# Substitutions in a minibinder for a Thermocladium protein

The target is a dinitrogenase iron-molybdenum cofactor biosynthesis domain-containing protein from Thermocladium.

Target sequence: MRVAVFQSAIYVASLESARQIAVFEVGGEARQVQVLPNPALSAISTSMKGVIAMQKAIELGVDAVIVTRMGSECEKVARGRGVKVVTVKEGTRVSDALRGIH

Starting binder sequence: SNYLPEKYYKRNADILFDAAVEIFKGKGDVTEENASPGSNKHIDKAVEKALAKDPNLDREKVRKGFIKFLFEHKEELLEQIKLSQ

A model of the two together, with the target as the first chain:
């Protein structure tokens, strides 16, 4: 299972504000396979940040995304593309969020 | 020691990451000797951003707390920044 975590430092963050997208292959253990800047941060328009971030996650071929917050329109887009949305509370460590999807 | 409740590190995770990028771009050195005001402009900037969000916090506690956080998590932060470059 391939998972995109939207993160800042060691914490899960929102779809639009996370500094990085970390991609993990999750089986018995989670293995980080890629880290990239969140393209939402370079968006010219605030209204486009969510679409840009979600579109990148879809392009990365993930089965799920982990965020603290996502707009309802982006959640519908994810579900329509077969991408599971896992929402965790603010302050959740990335490592703890990854353990929770097993 | 804990200079801040953990909720303030969580609340400022984006600010702390941005500070780490700038500090580690410059030489990768974060030491506890850099605790003095004015000794590191990227830490001072992060402190000002955090105080703008929570004006009642003690400036020196925020500064010491942020330095401690960056120092404690230095290896993980360096690795994430390097991999995203």
């Amino acid at each position: 299972m391939r998972v995109a975590v939207f993160q800042s430092a060691i914490y899960v963050a929102s779809l639009e504000s996370a500094r990085q997208i970390a991609v993990f292959e999750v089986g018995g253990e989670a293995r980080q396979v890629q880290v990239l800047p969140n393209p939402a941060l370079s968006a010219i328009s605030t209204s486009m940040k969510g679409v840009i971030a979600m579109q990148k996650a879809i392009e990365l071929g993930v089965d799920a995304v982990i965020v603290t917050r996502m707009g309802s329109e982006c959640e519908k887009v994810a579900r329509g593309r077969g991408v599971k949305v896992v929402t965790v509370k603010e302050g959740t460590r990335v490592s703890d969020a990854l353990r929770g999807i097993h | 020691s804990n200079y801040l409740p953990e909720k303030y590190y969580k609340r400022n995770a984006d600010i702390l990451f941005d500070a780490a990028v700038e500090i580690f771009k410059g030489k990768g050195d974060v030491t506890e000797e850099n605790a003095s005001p004015g000794s590191n402009k990227h830490i001072d900037k992060a402190v000002e951003k955090a105080l703008a969000k929570d004006p009642n916090l003690d400036r020196e506690k925020v500064r010491k707390g942020f330095i401690k956080f960056l120092f404690e998590h230095k290896e993980e932060l360096l690795e994430q920044i390097k991999l995203s470059q």

All structures and outcomes here are computed, not measured, with each effect drawn from a comparison of predicted interfaces.

## Round 1: D14->S

Q: How does the binder fare with D14->S?

A: It scores below the starting design, which remains the current lead. D14, on the binder's first helix, rests against target R19 and forms a salt bridge with it. Serine is shorter and uncharged, so it probably makes a poorer partner for arginine, though the variant has no reliable pose to inspect.

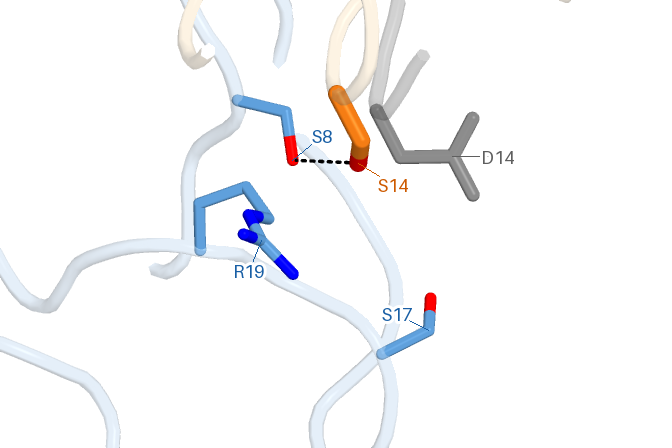
D14->S near target S8, S17 and R19, with the old side chain gray, the new one orange and target residues blue. In every panel, a dashed line is a polar contact in that particular model; the text follows the consensus of the predictions, so the two can differ.

## Round 2: Q80->H

Q: What does Q80->H do on the binder's third helix?

A: Predicted affinity is lower, and the substitution is dropped. Q80 makes a backbone hydrogen bond with target Q20. A rigid ring may fit here less well than flexible glutamine, but the variant's placement is too uncertain to tell.

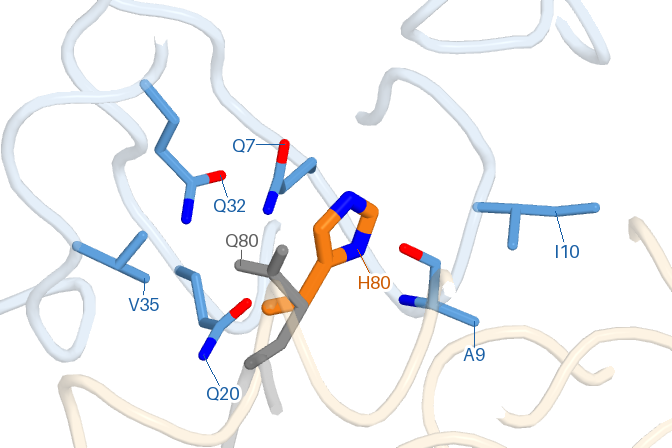
Q80->H among target residues including A9, Q20 and Q32.

## Round 3: Y9->I

Q: What follows from Y9->I on the binder's first helix?

A: The variant is predicted to bind much more tightly and becomes the current lead. Tyrosine and isoleucine both only graze target Y11, so the contacts do not explain the gain.

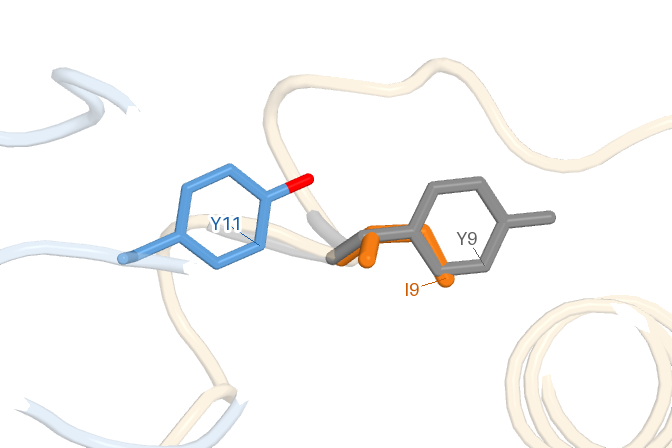
Y9->I beside target Y11.

## Round 4: F17->L and I81->D

Q: How do F17->L and I81->D compare with the current lead?

A: Together they score far below it and are discarded, with no dependable pose. Binder F17, on the first helix, lies against target A9, R19 and Q20, while binder I81, on the third, just brushes target Q20. Leucine gives up a broad aromatic face and aspartate puts charge at a nonpolar position; either could be responsible.

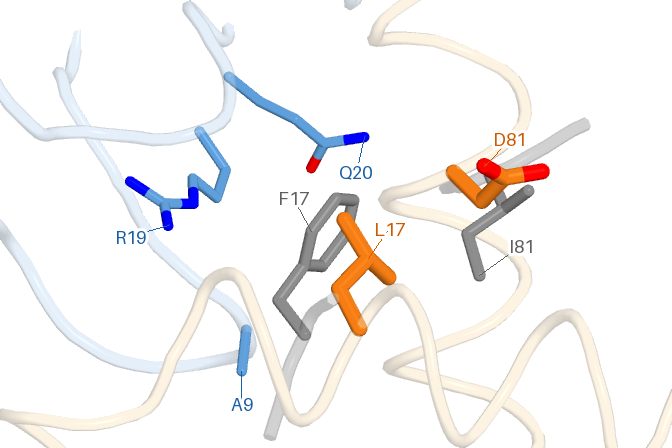
F17->L and I81->D near target A9, R19 and Q20, with the variant laid onto the earlier design's pose.

## Round 5: E6->F and F69->Y

Q: What is the effect of pairing E6->F with F69->Y?

A: The pair is expected to hurt greatly and is not kept. Binder E6, on the first helix, forms a salt bridge with target R93, which phenylalanine cannot do. Binder F69, on the third, sits against target A9, I10 and Y11, where an added hydroxyl might lack room or a partner. The variant's pose is uncertain, and the two effects cannot be separated.

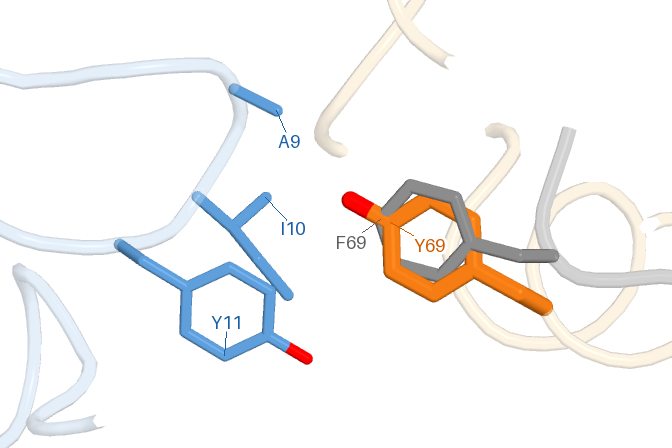
F69->Y beside target A9, I10 and Y11.

## Round 6: D18->G and E76->Q

Q: Where do D18->G and E76->Q leave the design?

A: It comes out far behind in the prediction, so the current lead stands. Binder D18, on the first helix, makes a salt bridge with target R19; binder E76, on the third, scarcely reaches target I10. Glycine removes that charge pairing and can loosen a helix, making it the likelier culprit, but neither substitution is isolated and no trustworthy pose emerges.

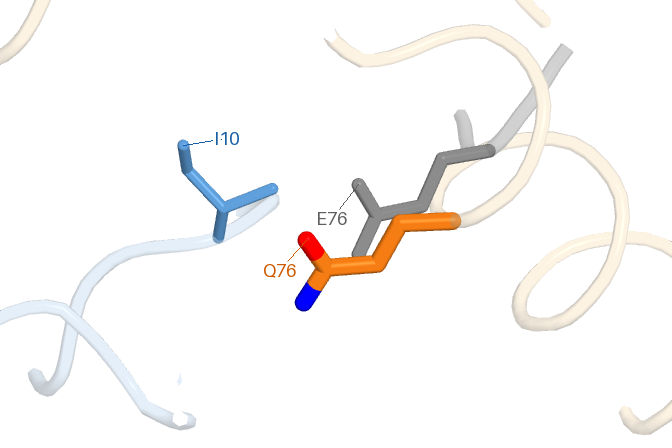
E76->Q near target I10.

## Round 7: F17->I and S84->H

Q: How does the binder respond to F17->I with S84->H?

A: It is predicted to bind far more weakly, and both are set aside. In the current lead, binder S84 ends the third helix by hydrogen bonding to target Q20 and nestling against target V35 and L36. Histidine may be too bulky there, while isoleucine may cover less of target A9, R19 and Q20 than binder F17 does. The variant's placement is too doubtful to check either idea.

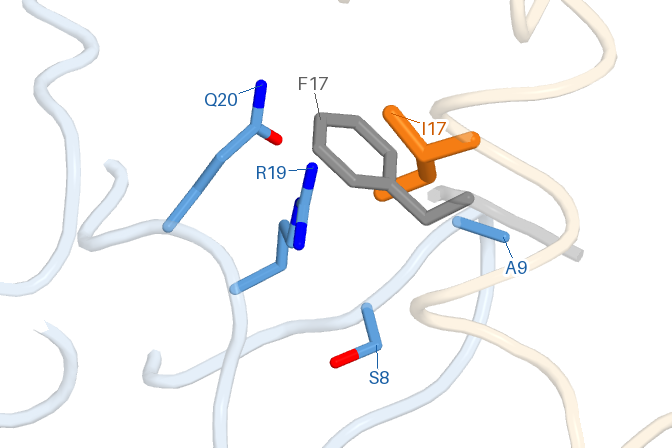
F17->I near target S8, A9, R19 and Q20.

## Round 8: D18->K

Q: What happens with D18->K alone?

A: Predicted affinity is far lower, and the binder keeps D18. No firm pose is found, but lysine would replace the salt bridge to target R19 with two like charges. Together with the glycine variant, this suggests that the position needs an acid.

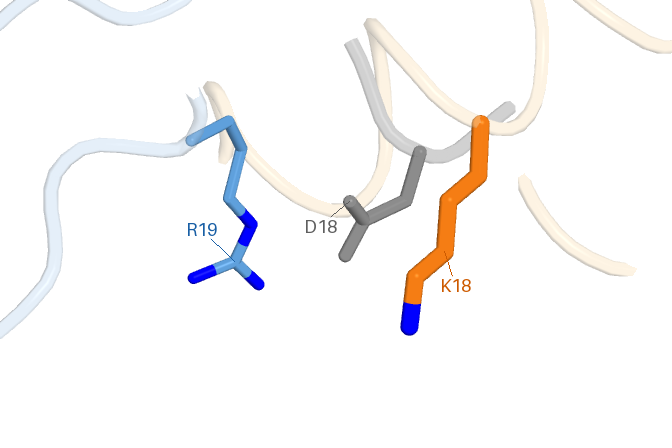
D18->K near target R19, with the variant laid onto the earlier design's pose.

## Round 9: A13->Q

Q: What does A13->Q do on the binder's first helix?

A: The variant scores far below the current lead and is dropped. The methyl group of binder A13 tucks against target S8 and Y11. A long, polar glutamine probably cannot fit this snug spot, although its pose is unreliable.

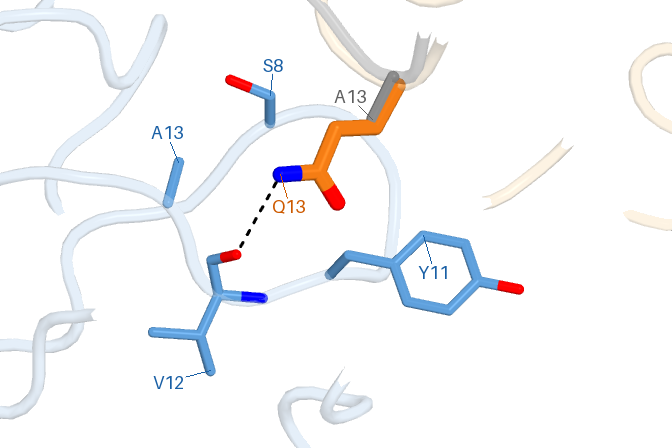
A13->Q near target S8, Y11, V12 and A13.

## Round 10: K10->Y and G65->E

Q: How do K10->Y and G65->E fare together?

A: They come out ahead in the prediction, and both enter the current lead. On the first helix, binder K10 lies against target Y11 and G91; tyrosine keeps those contacts and adds target E90, plausibly by offering the loops a wider surface. Binder position 65 has no lasting contact with the target either way, but replacing glycine could steady the third helix. Neither substitution can take the credit alone.

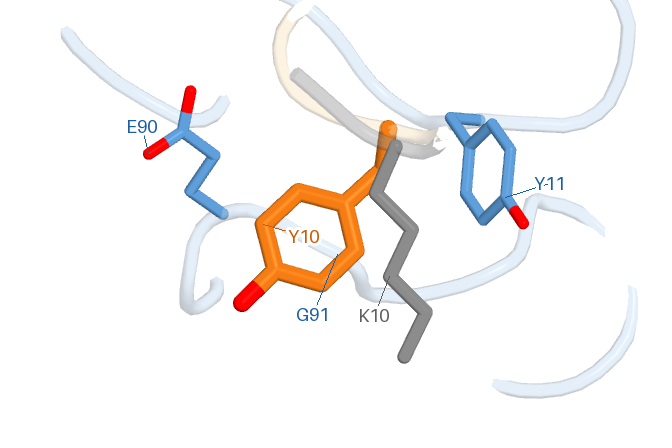
K10->Y beside target Y11, E90 and G91.

## Round 11: T31->S

Q: What comes of T31->S in a binder loop?

A: Predicted affinity is essentially unchanged, and the current lead retains T31. Neither residue makes consistent contact with the target, so losing a methyl group here probably matters little.

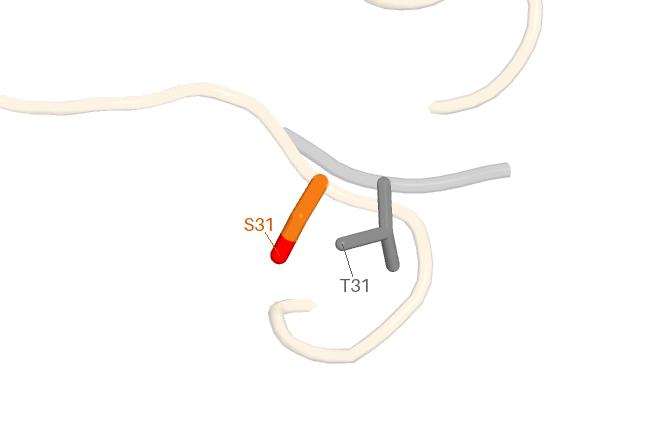
T31->S, with no target residue close enough to be drawn.

## Round 12: I9->M and A13->T

Q: What do I9->M and A13->T do to the first helix's interface?

A: The variant is predicted to bind much more weakly and is discarded, with no settled pose. Binder I9 only skims target Y11, whereas binder A13 fits against target S8 and Y11. Branched, polar threonine may suit that spot poorly. Position 9 has already mattered despite its faint contact, however, so methionine could contribute too.

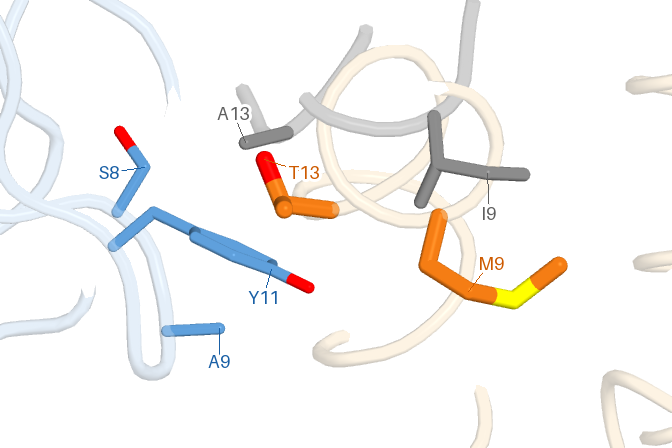
A13->T and I9->M near target S8, A9 and Y11.

## Round 13: D14->S

Q: How does D14->S fare in the current lead?

A: It is again expected to hurt, so D14 stays. Here binder D14 rests on target R19 without a salt bridge, and serine keeps that contact, so a broken bridge cannot explain both serine results. Aspartate may still supply general attraction to the arginine. Farther away, binder S84 loses its hydrogen bond to target Q20, hinting at a shift in the fit.

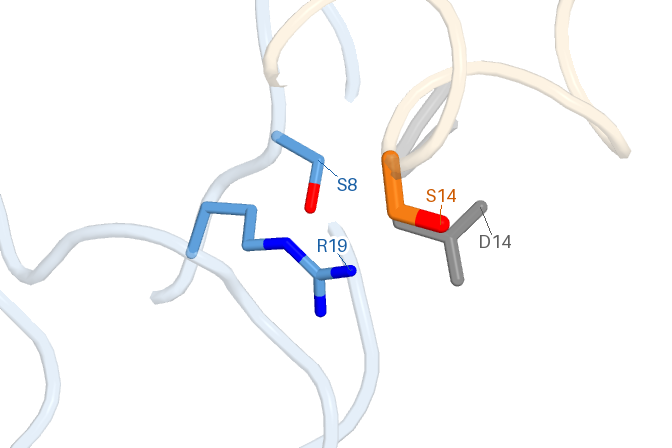
D14->S beside target S8 and R19.

## Round 14: A13->S and D14->N

Q: What is the result of A13->S with D14->N?

A: The pair scores far below the current lead, and neither is kept. Binder S13 still touches target S8 but loses alanine's contact with target Y11. Binder N14 stays against target R19 and gains a hydrogen bond to target S8. That bond apparently cannot offset the lost packing, the lost charge, or both.

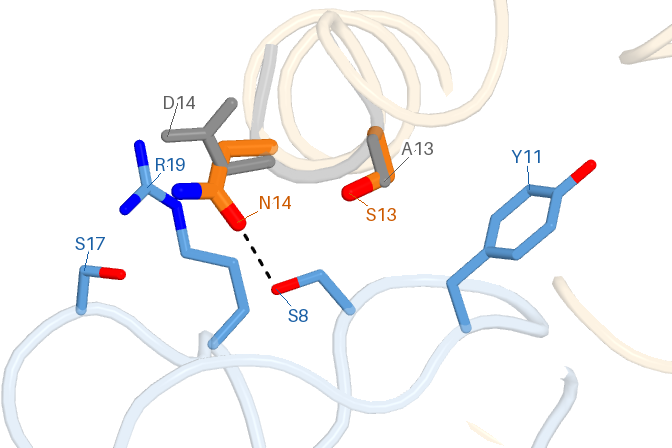
A13->S and D14->N near target S8, Y11, S17 and R19.

## Round 15: E6->G and I81->G

Q: How does the binder do with E6->G and I81->G?

A: Predicted affinity is much lower, leaving the current lead in place. Binder E6 has a hydrogen bond to target Y11 and a salt bridge to target R93, and glycine loses both. Binder position 81 grazes target Q20 before and after. Elsewhere, binder D14 gains hydrogen bonds to target S8 and S17, binder E76 settles against target I10, and binder S84 leaves target V35. The lost E6 contacts plausibly outweigh the gains, though either glycine could also weaken its helix.

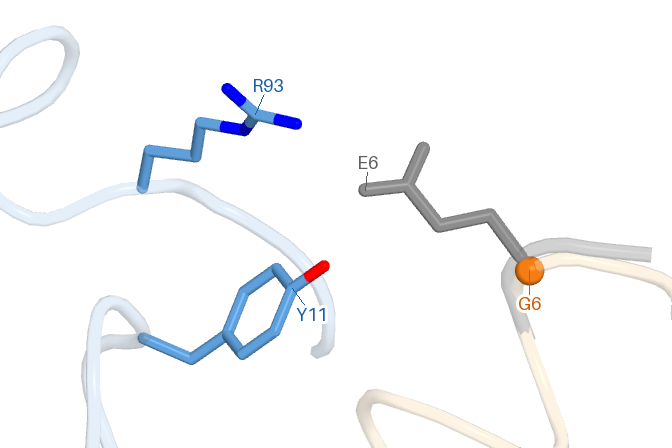
E6->G near target Y11 and R93.

## Round 16: F17->I

Q: What does F17->I do by itself?

A: It comes out far behind in the prediction and is dropped, showing that this substitution can do heavy damage without S84->H. The variant has no convincing pose. Compact, branched isoleucine probably cannot span target A9, R19 and Q20 as the flat ring of binder F17 does.

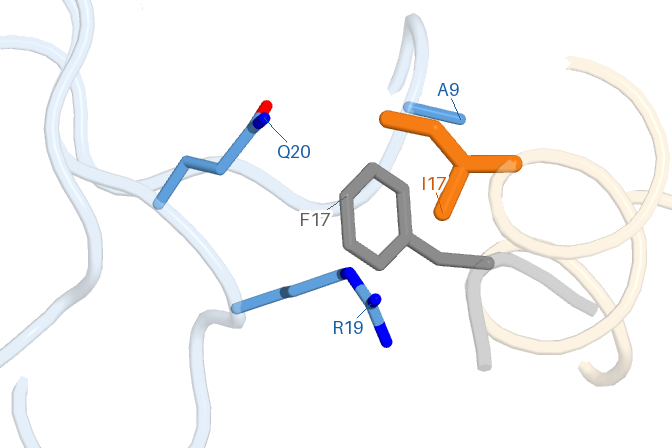
F17->I beside target A9, R19 and Q20.

## Round 17: A20->M and L83->M

Q: What is the effect of A20->M with L83->M?

A: The variant scores above the current lead and replaces it. Binder position 20, on the first helix, has no steady target contact with either residue. Near the end of the third helix, binder M83 lies against target V35 just as leucine does. Flexible methionine might fit that strand better, or M20 might support the binder's fold, but the unchanged contacts leave the cause open.

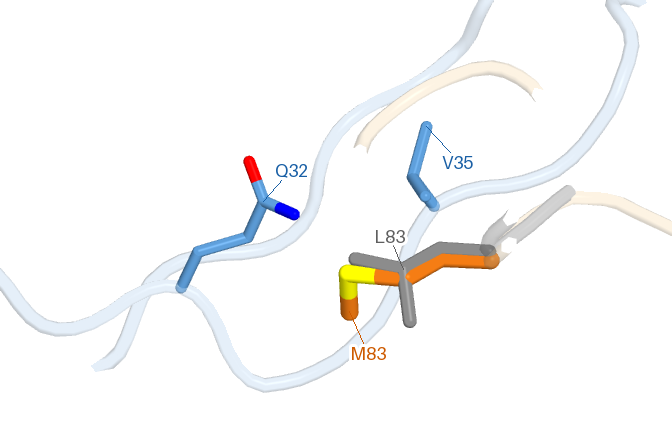
L83->M near target Q32 and V35.

## Round 18: R11->F and F69->L

Q: How do R11->F and F69->L compare with the current lead?

A: They are expected to hurt severely and are not carried forward. Binder R11, on the first helix, only brushes target E90, though phenylalanine removes any charge attraction between them. Leucine may fill the space against target A9, I10 and Y11 less well than binder F69. The pose is uncertain, and the loss cannot be assigned to either substitution.

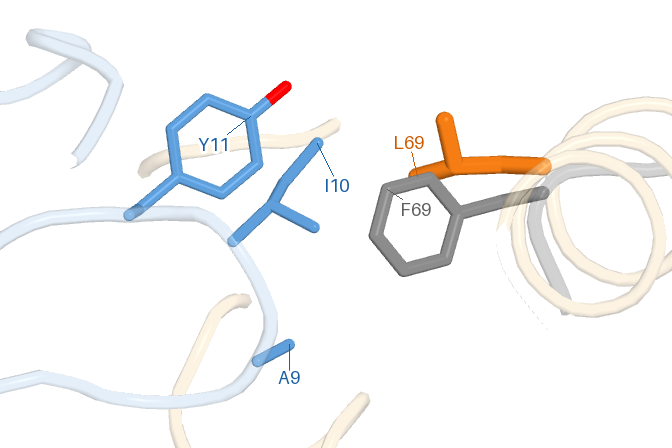
F69->L beside target A9, I10 and Y11.

## Round 19: F17->M

Q: What follows from F17->M?

A: The binder is predicted to bind more weakly, so F17 stays. Methionine keeps contact with target A9 and R19 but misses Q20. Binder A13 also loses target Y11, binder Q80 trades its hydrogen bond to target Q32 for one to the backbone of target A9, and binder M83 gains target Q34. The penalty is milder than with isoleucine, perhaps because a long, flexible chain imitates more of the ring's reach.

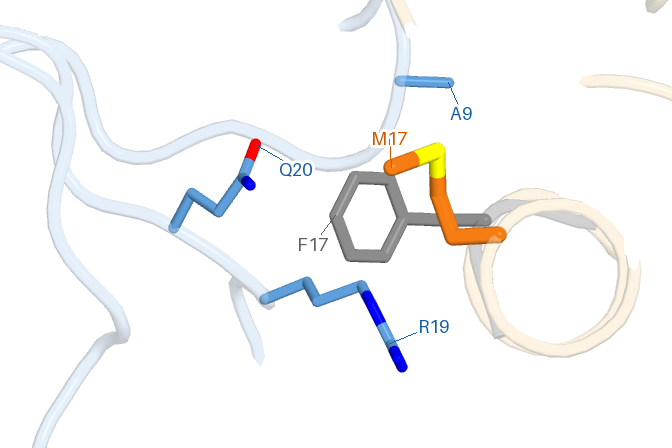
F17->M beside target A9, R19 and Q20.

## The resulting design

The best design is the one from round 17. It carries Y9->I, K10->Y, A20->M, G65->E and L83->M, has a confidently modelled interface, and scores far above the start.

Final binder sequence: SNYLPEKYIYRNADILFDAMVEIFKGKGDVTEENASPGSNKHIDKAVEKALAKDPNLDREKVRKEFIKFLFEHKEELLEQIKMSQ

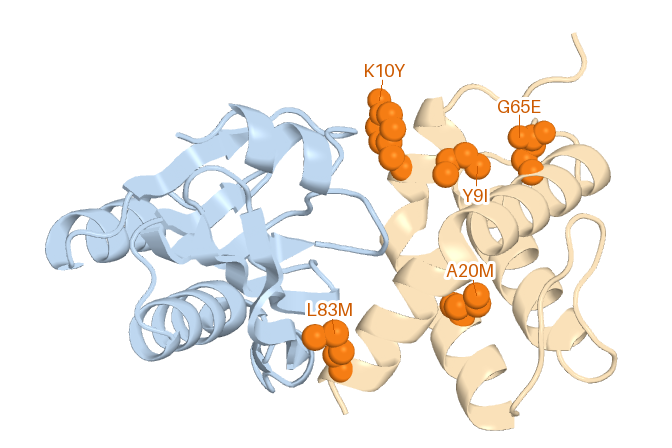
The whole final complex, with the target pale blue, the binder pale orange and side chains that differ from the start as orange spheres.

## What this target wants from a binder

On the binder's first helix, the predictions favor phenylalanine at 17 across target A9, R19 and Q20, a small nonpolar alanine at 13 against target S8 and Y11, and aspartates at 14 and 18 facing target R19. Each has support from a single substitution, as does isoleucine over tyrosine at 9. Glutamate at 6, reaching target Y11 and R93, and tyrosine at 10, covering target Y11, E90 and G91, are favored only through paired substitutions.

On the third helix, the predictions favor keeping Q80, which hydrogen bonds to target Q20 and Q32. Paired results also point to F69 against target A9, I10 and Y11, M83 against target V35, and a small S84 against target V35, L36 and P37. Binder H73 and L77 contact target I10 and A9 respectively, but are untested.

The predictions argue against removing the ring at binder position 17, placing larger or polar side chains at 13, and neutralizing or reversing the acids that face the target's arginines, even when a new hydrogen bond appears in exchange.